Engineer: The target is an F5/8 type C domain-containing protein: MTFNWVFSGDDNPALKRTCIDLEYSLRPRIMRFLLSRFDVDADFTNFYFDVNVDKQWVSISDKTPKEYAIKISPDFDQAINGSSFSSVA

The starting antibody Fv, numbered sequentially along each chain, is: VH: EVQLVQSGAEVKKPGSSVKVSCKASGGTFSNLVLSWVRQAPGQGLEWMGVIITKSGQTNYAQKFQGRVTITADESTSTAYMELSSLRSEDTAVYYCARTWDLLSFILSWGQGTLVTVSS VL: NFMLTQPHSVSESPGKTVTISCTRSSGSSSNFYEQWYQQRPGSAPTTVIYEFDFRRSGVPDRFSGSIDSSSNSASLTISGLKTEDEADYYCQSVDYSEKSLVFGGGTKLTVL

Computed backbone of the complex, before any changes:
Amino acid sequence: MTFNWVFSGDDNPALKRTCIDLEYSLRPRIMRFLLSRFDVDADFTNFYFDVNVDKQWVSISDKTPKEYAIKISPDFDQAINGSSFSSVA
Amino acid sequence: EVQLVQSGAEVKKPGSSVKVSCKASGGTFSNLVLSWVRQAPGQGLEWMGVIITKSGQTNYAQKFQGRVTITADESTSTAYMELSSLRSEDTAVYYCARTWDLLSFILSWGQGTLVTVSS
Amino acid sequence: NFMLTQPHSVSESPGKTVTISCTRSSGSSSNFYEQWYQQRPGSAPTTVIYEFDFRRSGVPDRFSGSIDSSSNSASLTISGLKTEDEADYYCQSVDYSEKSLVFGGGTKLTVL
Repeated sequence: MTFNWVFSGDDNPALKRTCIDLEYSLRPRIMRFLLSRFDVDADFTNFYFDVNVDKQWVSISDKTPKEYAIKISPDFDQAINGSSFSSVA
Repeated sequence: EVQLVQSGAEVKKPGSSVKVSCKASGGTFSNLVLSWVRQAPGQGLEWMGVIITKSGQTNYAQKFQGRVTITADESTSTAYMELSSLRSEDTAVYYCARTWDLLSFILSWGQGTLVTVSS
Repeated sequence: NFMLTQPHSVSESPGKTVTISCTRSSGSSSNFYEQWYQQRPGSAPTTVIYEFDFRRSGVPDRFSGSIDSSSNSASLTISGLKTEDEADYYCQSVDYSEKSLVFGGGTKLTVL
């Protein structure tokens, strides 16, 4: 799966740290969501996500084929955006 | 399930290079993320680097930066790891490993390739 | 970057329960999702647990994974211990800042 990091302003060291922190929170959360809905041996390279860094909000990218997006879109927002990304547990 | 078959054992002299192959089957090669992991005798697992087979994009562990080169050949469904300037400390079993996604858990392990570096 | 610490060895009797810990040296990261690999002597590793509590197909349900965020640790638990469980066990995590896989030092499980 591929993340597209969306932000306003210039790329800088503070933004890079924020994206790393978001990745530590978001990637496992999204991985667990996909693993709960698909066989572990399925091809996950078709999933693209847009991460709005300023809003701390994730959406399914239009690059994701519609047949894959439809399988997850009903539950995606609650599962991924329904709680803070900075959660420890 | 993707299966990974590696080249045979090698004996090398210090200062030389080794190139280990990893042939993938049972999946689409251009969709694979392949890591190389080594294990010295009686030691633990050590990550060396990764390749995204579709783009050829690589990332190497700092310890091996400048000595390791990982490549992929889609026409033969084979990835390669080359380690240069060999030392006796490079004696290890070298594994190729398919991960679920970039920088994630490993789904499939190759059988391993013993590389012995001796004078 | 960080290190993963495992006990060097653990032992327990057949039929008992053993727990193998994996502790991350940096406690500031939010999620602690470790993988577990089993390696029998002379063999390649195999994946037993991924994303801390998912079990690989064909792995018995007596193998389970858990996390304890307050101690920045993960655990592999093997109940109903069998002699065939005697192996080396490695935990693994991801360092997204260094874009690398990180392995623990390994734990030798002996079944007495």

Analyst: The structures are computed, and every effect on binding is a prediction drawn from them, not a measurement.

Engineer: The first round is heavy-chain I106G. What happens?

Analyst: The isoleucine has no consistent contact with the target. The change is strongly disfavored by the calculation, and no reliable bound arrangement emerges. Glycine may loosen CDR-H3 by removing a side chain that supports the loop.

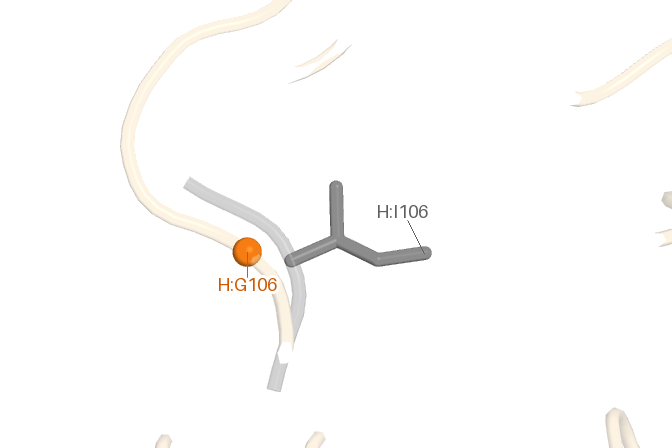
Heavy-chain I106G, with the old side chain gray, the new orange, and no target residue (blue in these close-ups) near enough to draw. These views use one predicted model apiece and draw its polar contacts as dashes; the description keeps to bonds found in a majority of the models.

Engineer: What about heavy-chain L107D?

Analyst: This CDR-H3 leucine rests against target V40. The modelled interface deteriorates sharply, and the antibody cannot be placed with confidence. A charged group is probably a poor partner for that nonpolar valine.

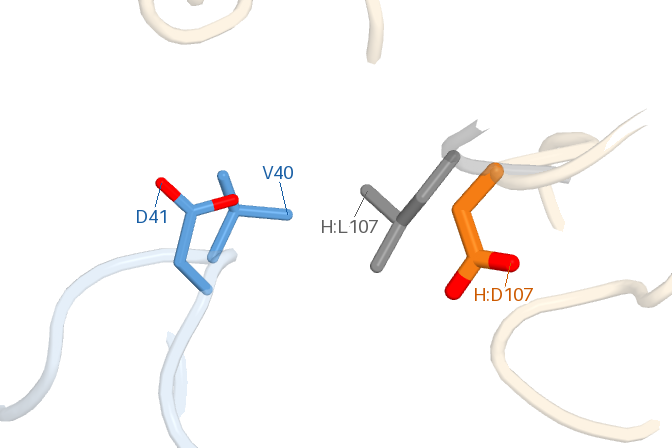
Heavy-chain L107D beside target V40 and D41.

Engineer: And light-chain S28P, in CDR-L1?

Analyst: The serine makes no lasting target contact. Proline is expected to enhance affinity, and this variant becomes the incumbent. Its ring meets target Y24, plausibly adding nonpolar contact while stiffening the loop. Elsewhere, heavy-chain E1 no longer sits near the like charge of target D41, and heavy-chain D101 loses its salt bridge to target R27.

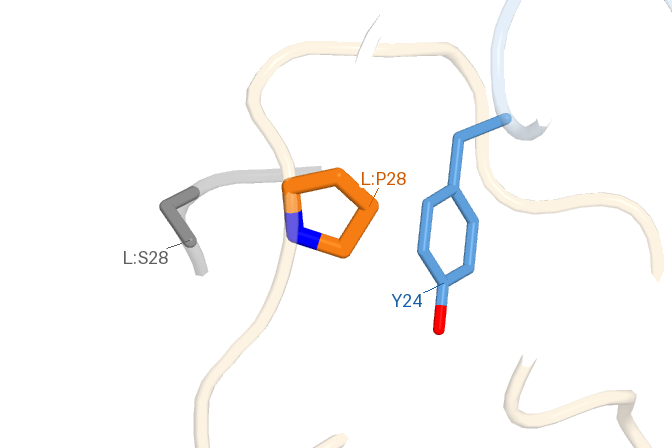
Light-chain S28P near target Y24, with the old binder overlaid on the new pose.

Engineer: How does heavy-chain S104T fare?

Analyst: This CDR-H3 serine only grazes target M31. Predicted affinity is essentially unchanged, so serine stays. Threonine lies more fully against M31, but gains and losses elsewhere may cancel: heavy-chain V2 reaches target F44, for example, while heavy-chain R98 loses a salt bridge to target D41.

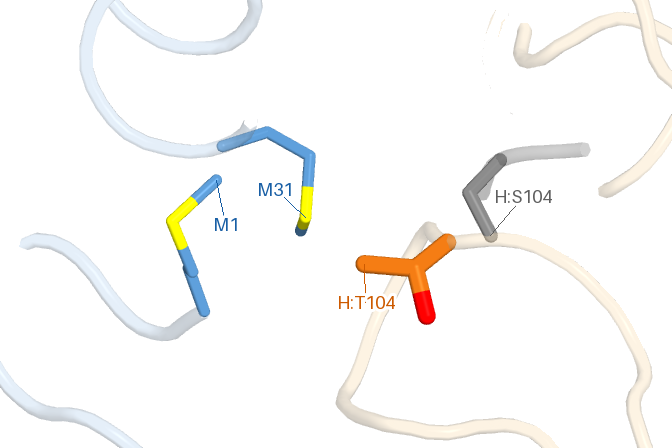
Heavy-chain S104T with target M1 and M31.

Engineer: What does heavy-chain W100L do?

Analyst: The CDR-H3 tryptophan covers a hydrophobic patch of target M31, L34, L35, V40 and F44. With leucine the modelled interface improves, and the change is carried forward. Leucine keeps M31, V40 and F44. In CDR-H2, heavy-chain I52 now meets target T45, and heavy-chain K54 gains a salt bridge to target D43 and a hydrogen bond to N46. Although heavy-chain F105 loses some contact, the smaller side chain may let the neighboring loop settle closer.

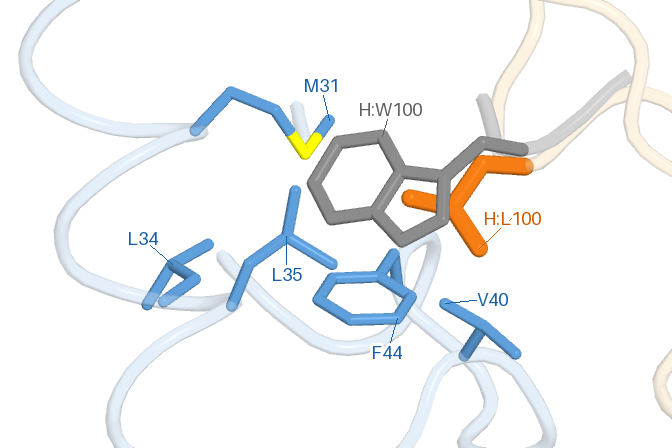
Heavy-chain W100L among target M31, L34, L35, V40 and F44.

Engineer: And heavy-chain L100F, at the same position?

Analyst: Leucine touches target M31, V40 and F44. Phenylalanine is expected to reduce affinity, so leucine remains. The ring contacts M31, L35 and F44 but not V40. Heavy-chain I52 leaves target T45, and the hydrogen bond from heavy-chain R98 shifts from the backbone of target V40 to that of D41. The rigid ring probably alters how the loops sit.

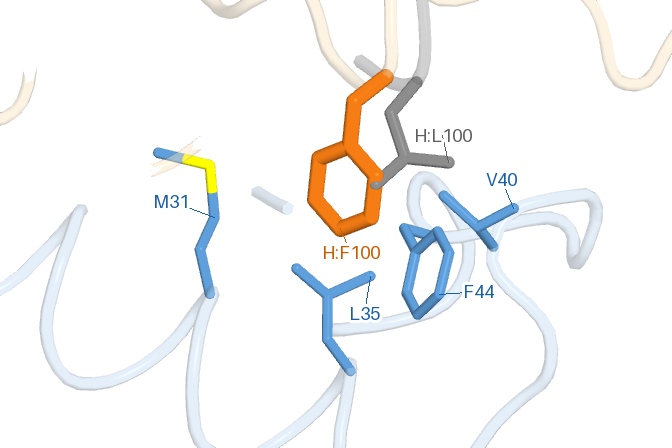
Heavy-chain L100F with target M31, L35, V40 and F44.

Engineer: What comes of heavy-chain Q57T?

Analyst: This CDR-H2 glutamine has no regular partner on the target. The calculation is indifferent, and the incumbent stands. Threonine finds no partner either, suggesting the position contributes little.

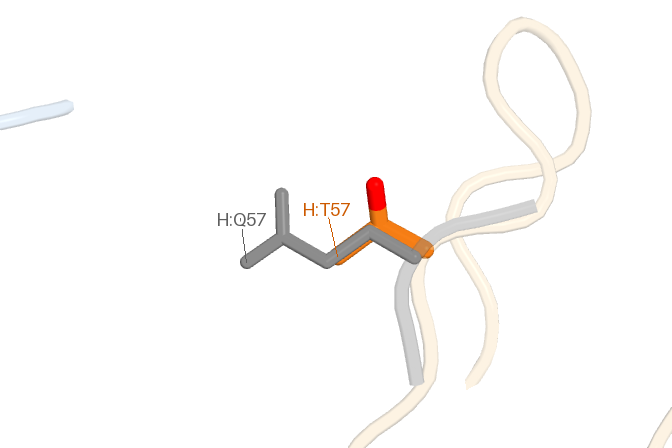
Heavy-chain Q57T, with no target residue close enough to show.

Engineer: How about heavy-chain T99Q?

Analyst: This CDR-H3 threonine also lacks a regular target partner. Glutamine is favored by the calculation and joins the incumbent. It makes no stable target contact itself, but heavy-chain D101 now lies against target M1 and F44, and heavy-chain L103 against target R27. The benefit looks indirect, perhaps through loop shape.

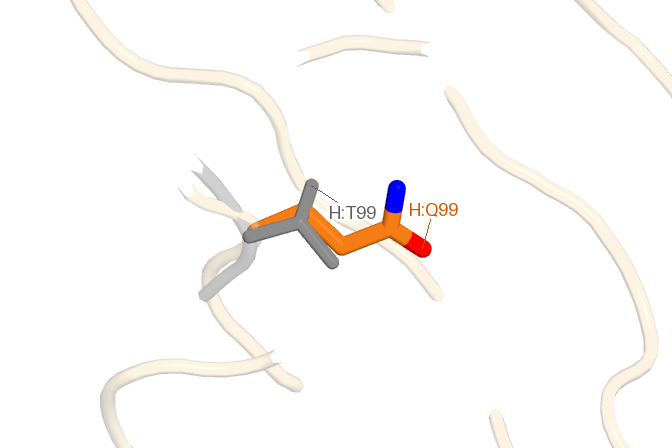
Heavy-chain T99Q, with no target residue in drawing range.

Engineer: Next is heavy-chain L100P. How does it compare?

Analyst: In the incumbent, leucine contacts target M31, L35, V40 and F44. Proline comes out about level in the calculation and is not adopted. It keeps only F44, adding a backbone-to-backbone hydrogen bond with it. Heavy-chain N31 gains hydrogen bonds to target D43 and T45, while heavy-chain I52 and K54 lose their partners. The new polar bonds may offset those losses.

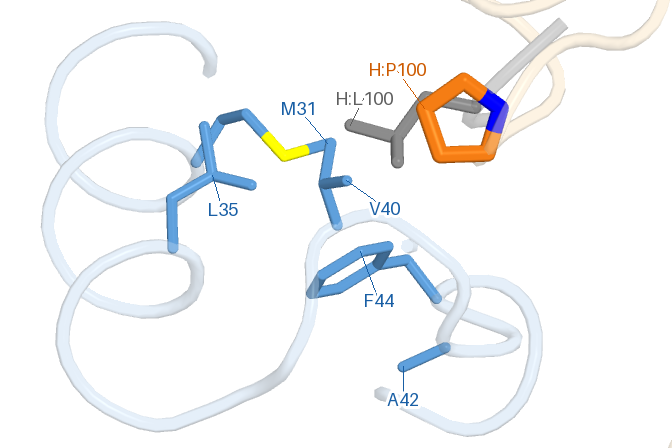
Heavy-chain L100P with target M31, L35, V40, A42 and F44.

Engineer: What happens with heavy-chain S104L?

Analyst: The serine just brushes target M31. A large drop in affinity is predicted. Leucine does contact M31, but heavy-chain I52 leaves target T45, and heavy-chain K54 and R98 lose hydrogen bonds to target N46 and V40. Since threonine is tolerated, there seems to be room only for a small residue.

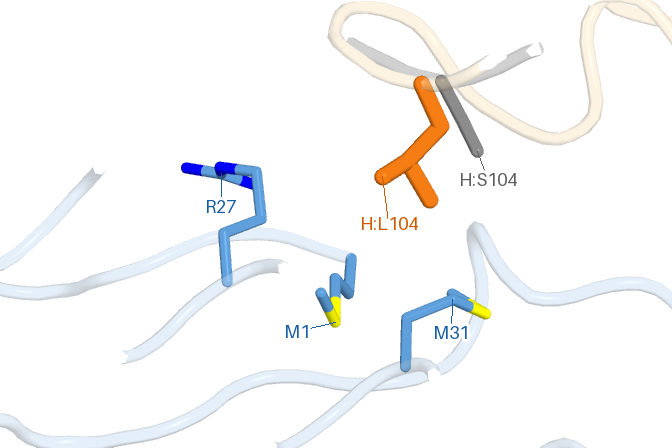
Heavy-chain S104L near target M1, R27 and M31.

Engineer: And heavy-chain D101Y?

Analyst: This CDR-H3 aspartate touches target M1 and F44 and hydrogen-bonds to the M1 backbone. The calculation heavily disfavors the change. Tyrosine lies against target M1, R27 and M31 without that hydrogen bond, and the salt bridge from heavy-chain K54 to target D43 disappears. Both added bulk and the loss of a short polar anchor may be responsible.

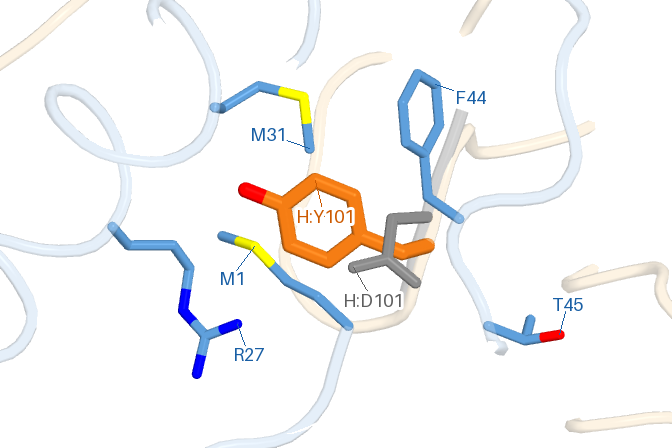
Heavy-chain D101Y with target M1, R27, M31, F44 and T45.

Engineer: What about light-chain Y33D?

Analyst: The CDR-L1 tyrosine contacts target P28, R32 and A89, with a hydrogen bond to the A89 backbone. Expected affinity hardly moves, and tyrosine is retained. Aspartate keeps only target P28, so the contacts do not explain why it is tolerated.

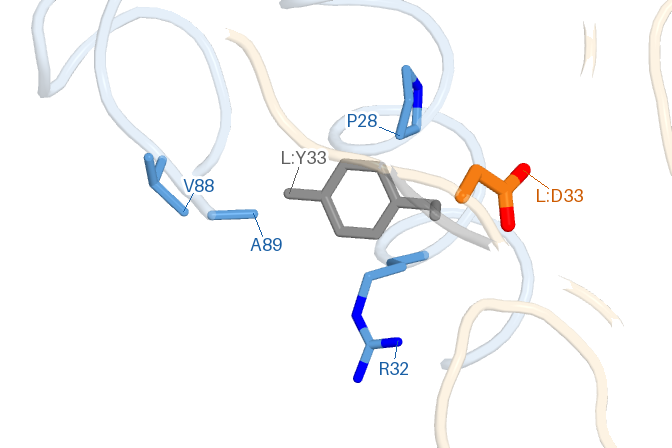
Light-chain Y33D with target P28, R32, V88 and A89.

Engineer: How does heavy-chain N31K turn out?

Analyst: This CDR-H1 asparagine sits against target D43. The modelled interface is neither better nor worse, leaving the incumbent in place. Lysine also touches D43 but forms no salt bridge, which may be why the opposite charge adds nothing.

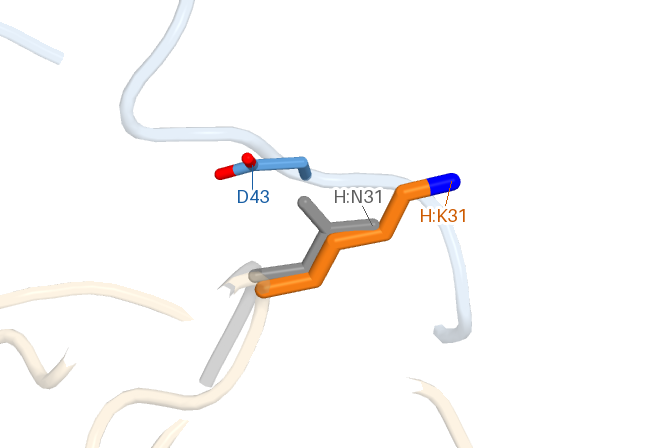
Heavy-chain N31K beside target D43.

Engineer: What does heavy-chain L100Y give?

Analyst: Leucine spans target M31, L35, V40 and F44. The modelled interface deteriorates with tyrosine, which is set aside. It loses F44, and the heavy-chain contacts of N31 and K54 with target D43 and of I52 with target T45 also go, although heavy-chain D101 regains its salt bridge to target R27. Tryptophan, phenylalanine and tyrosine all trail leucine, suggesting that aromatic bulk here hinders the surrounding fit.

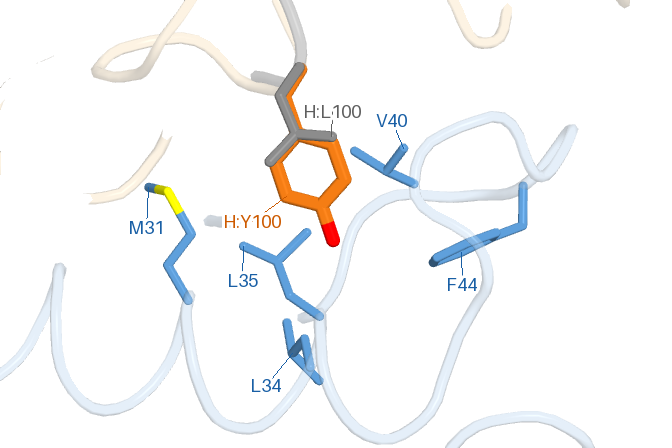
Heavy-chain L100Y among target M31, L34, L35, V40 and F44.

Engineer: And light-chain V94T?

Analyst: This CDR-L3 valine has only glancing contact with target Y24. Predicted affinity stays about the same, so valine is kept. Threonine is similar in shape and skims Y24 just as lightly, probably too little for its hydroxyl to matter.

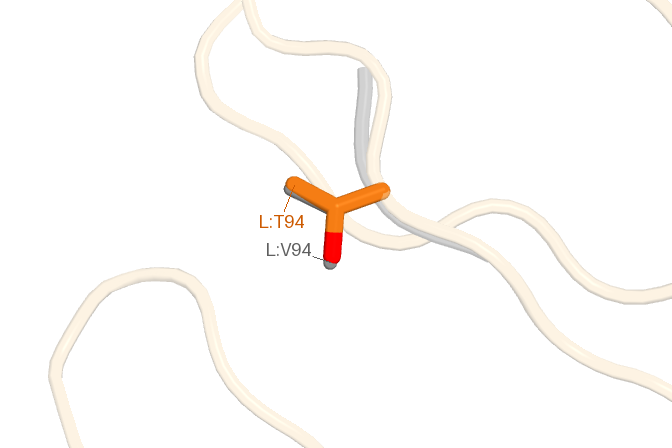
Light-chain V94T, with no target residue near enough to appear.

Engineer: Which design is best overall?

Analyst: The calculation strongly favors the one carrying light-chain S28P and heavy-chain W100L and T99Q over the start, and its interface is confidently modelled: VH: EVQLVQSGAEVKKPGSSVKVSCKASGGTFSNLVLSWVRQAPGQGLEWMGVIITKSGQTNYAQKFQGRVTITADESTSTAYMELSSLRSEDTAVYYCARQLDLLSFILSWGQGTLVTVSS VL: NFMLTQPHSVSESPGKTVTISCTRSSGPSSNFYEQWYQQRPGSAPTTVIYEFDFRRSGVPDRFSGSIDSSSNSASLTISGLKTEDEADYYCQSVDYSEKSLVFGGGTKLTVL

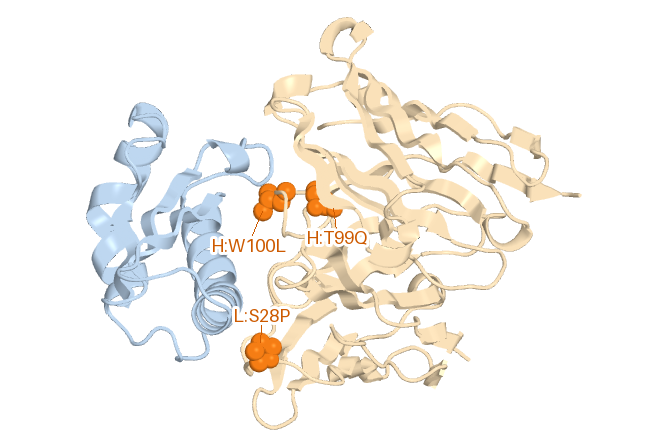
The whole final complex, with the target pale blue, the binder pale orange and side chains differing from the start as orange spheres.

Engineer: What does this target want from a binder?

Analyst: The predictions favor nonpolar cover for target M31, L35, V40 and F44, centered on leucine at heavy-chain 100 and supported by heavy-chain F105 and L107. Polar anchors surround it: heavy-chain D101 with the target M1 backbone, heavy-chain R98 with target D41, and heavy-chain K54 with target D43 and N46. Light-chain P28 and Y96 present rings to target Y24, while acidic and aromatic residues at light-chain 51 to 54 meet target R32. Several of these roles rest on modelled contacts alone.

The predictions also favor glutamine at heavy-chain 99 and keeping isoleucine at 106, though neither consistently touches the target. The heavy-chain choices they argue against are aromatics at 100, tyrosine at 101, leucine in place of a small residue at 104, glycine at 106 and aspartate at 107.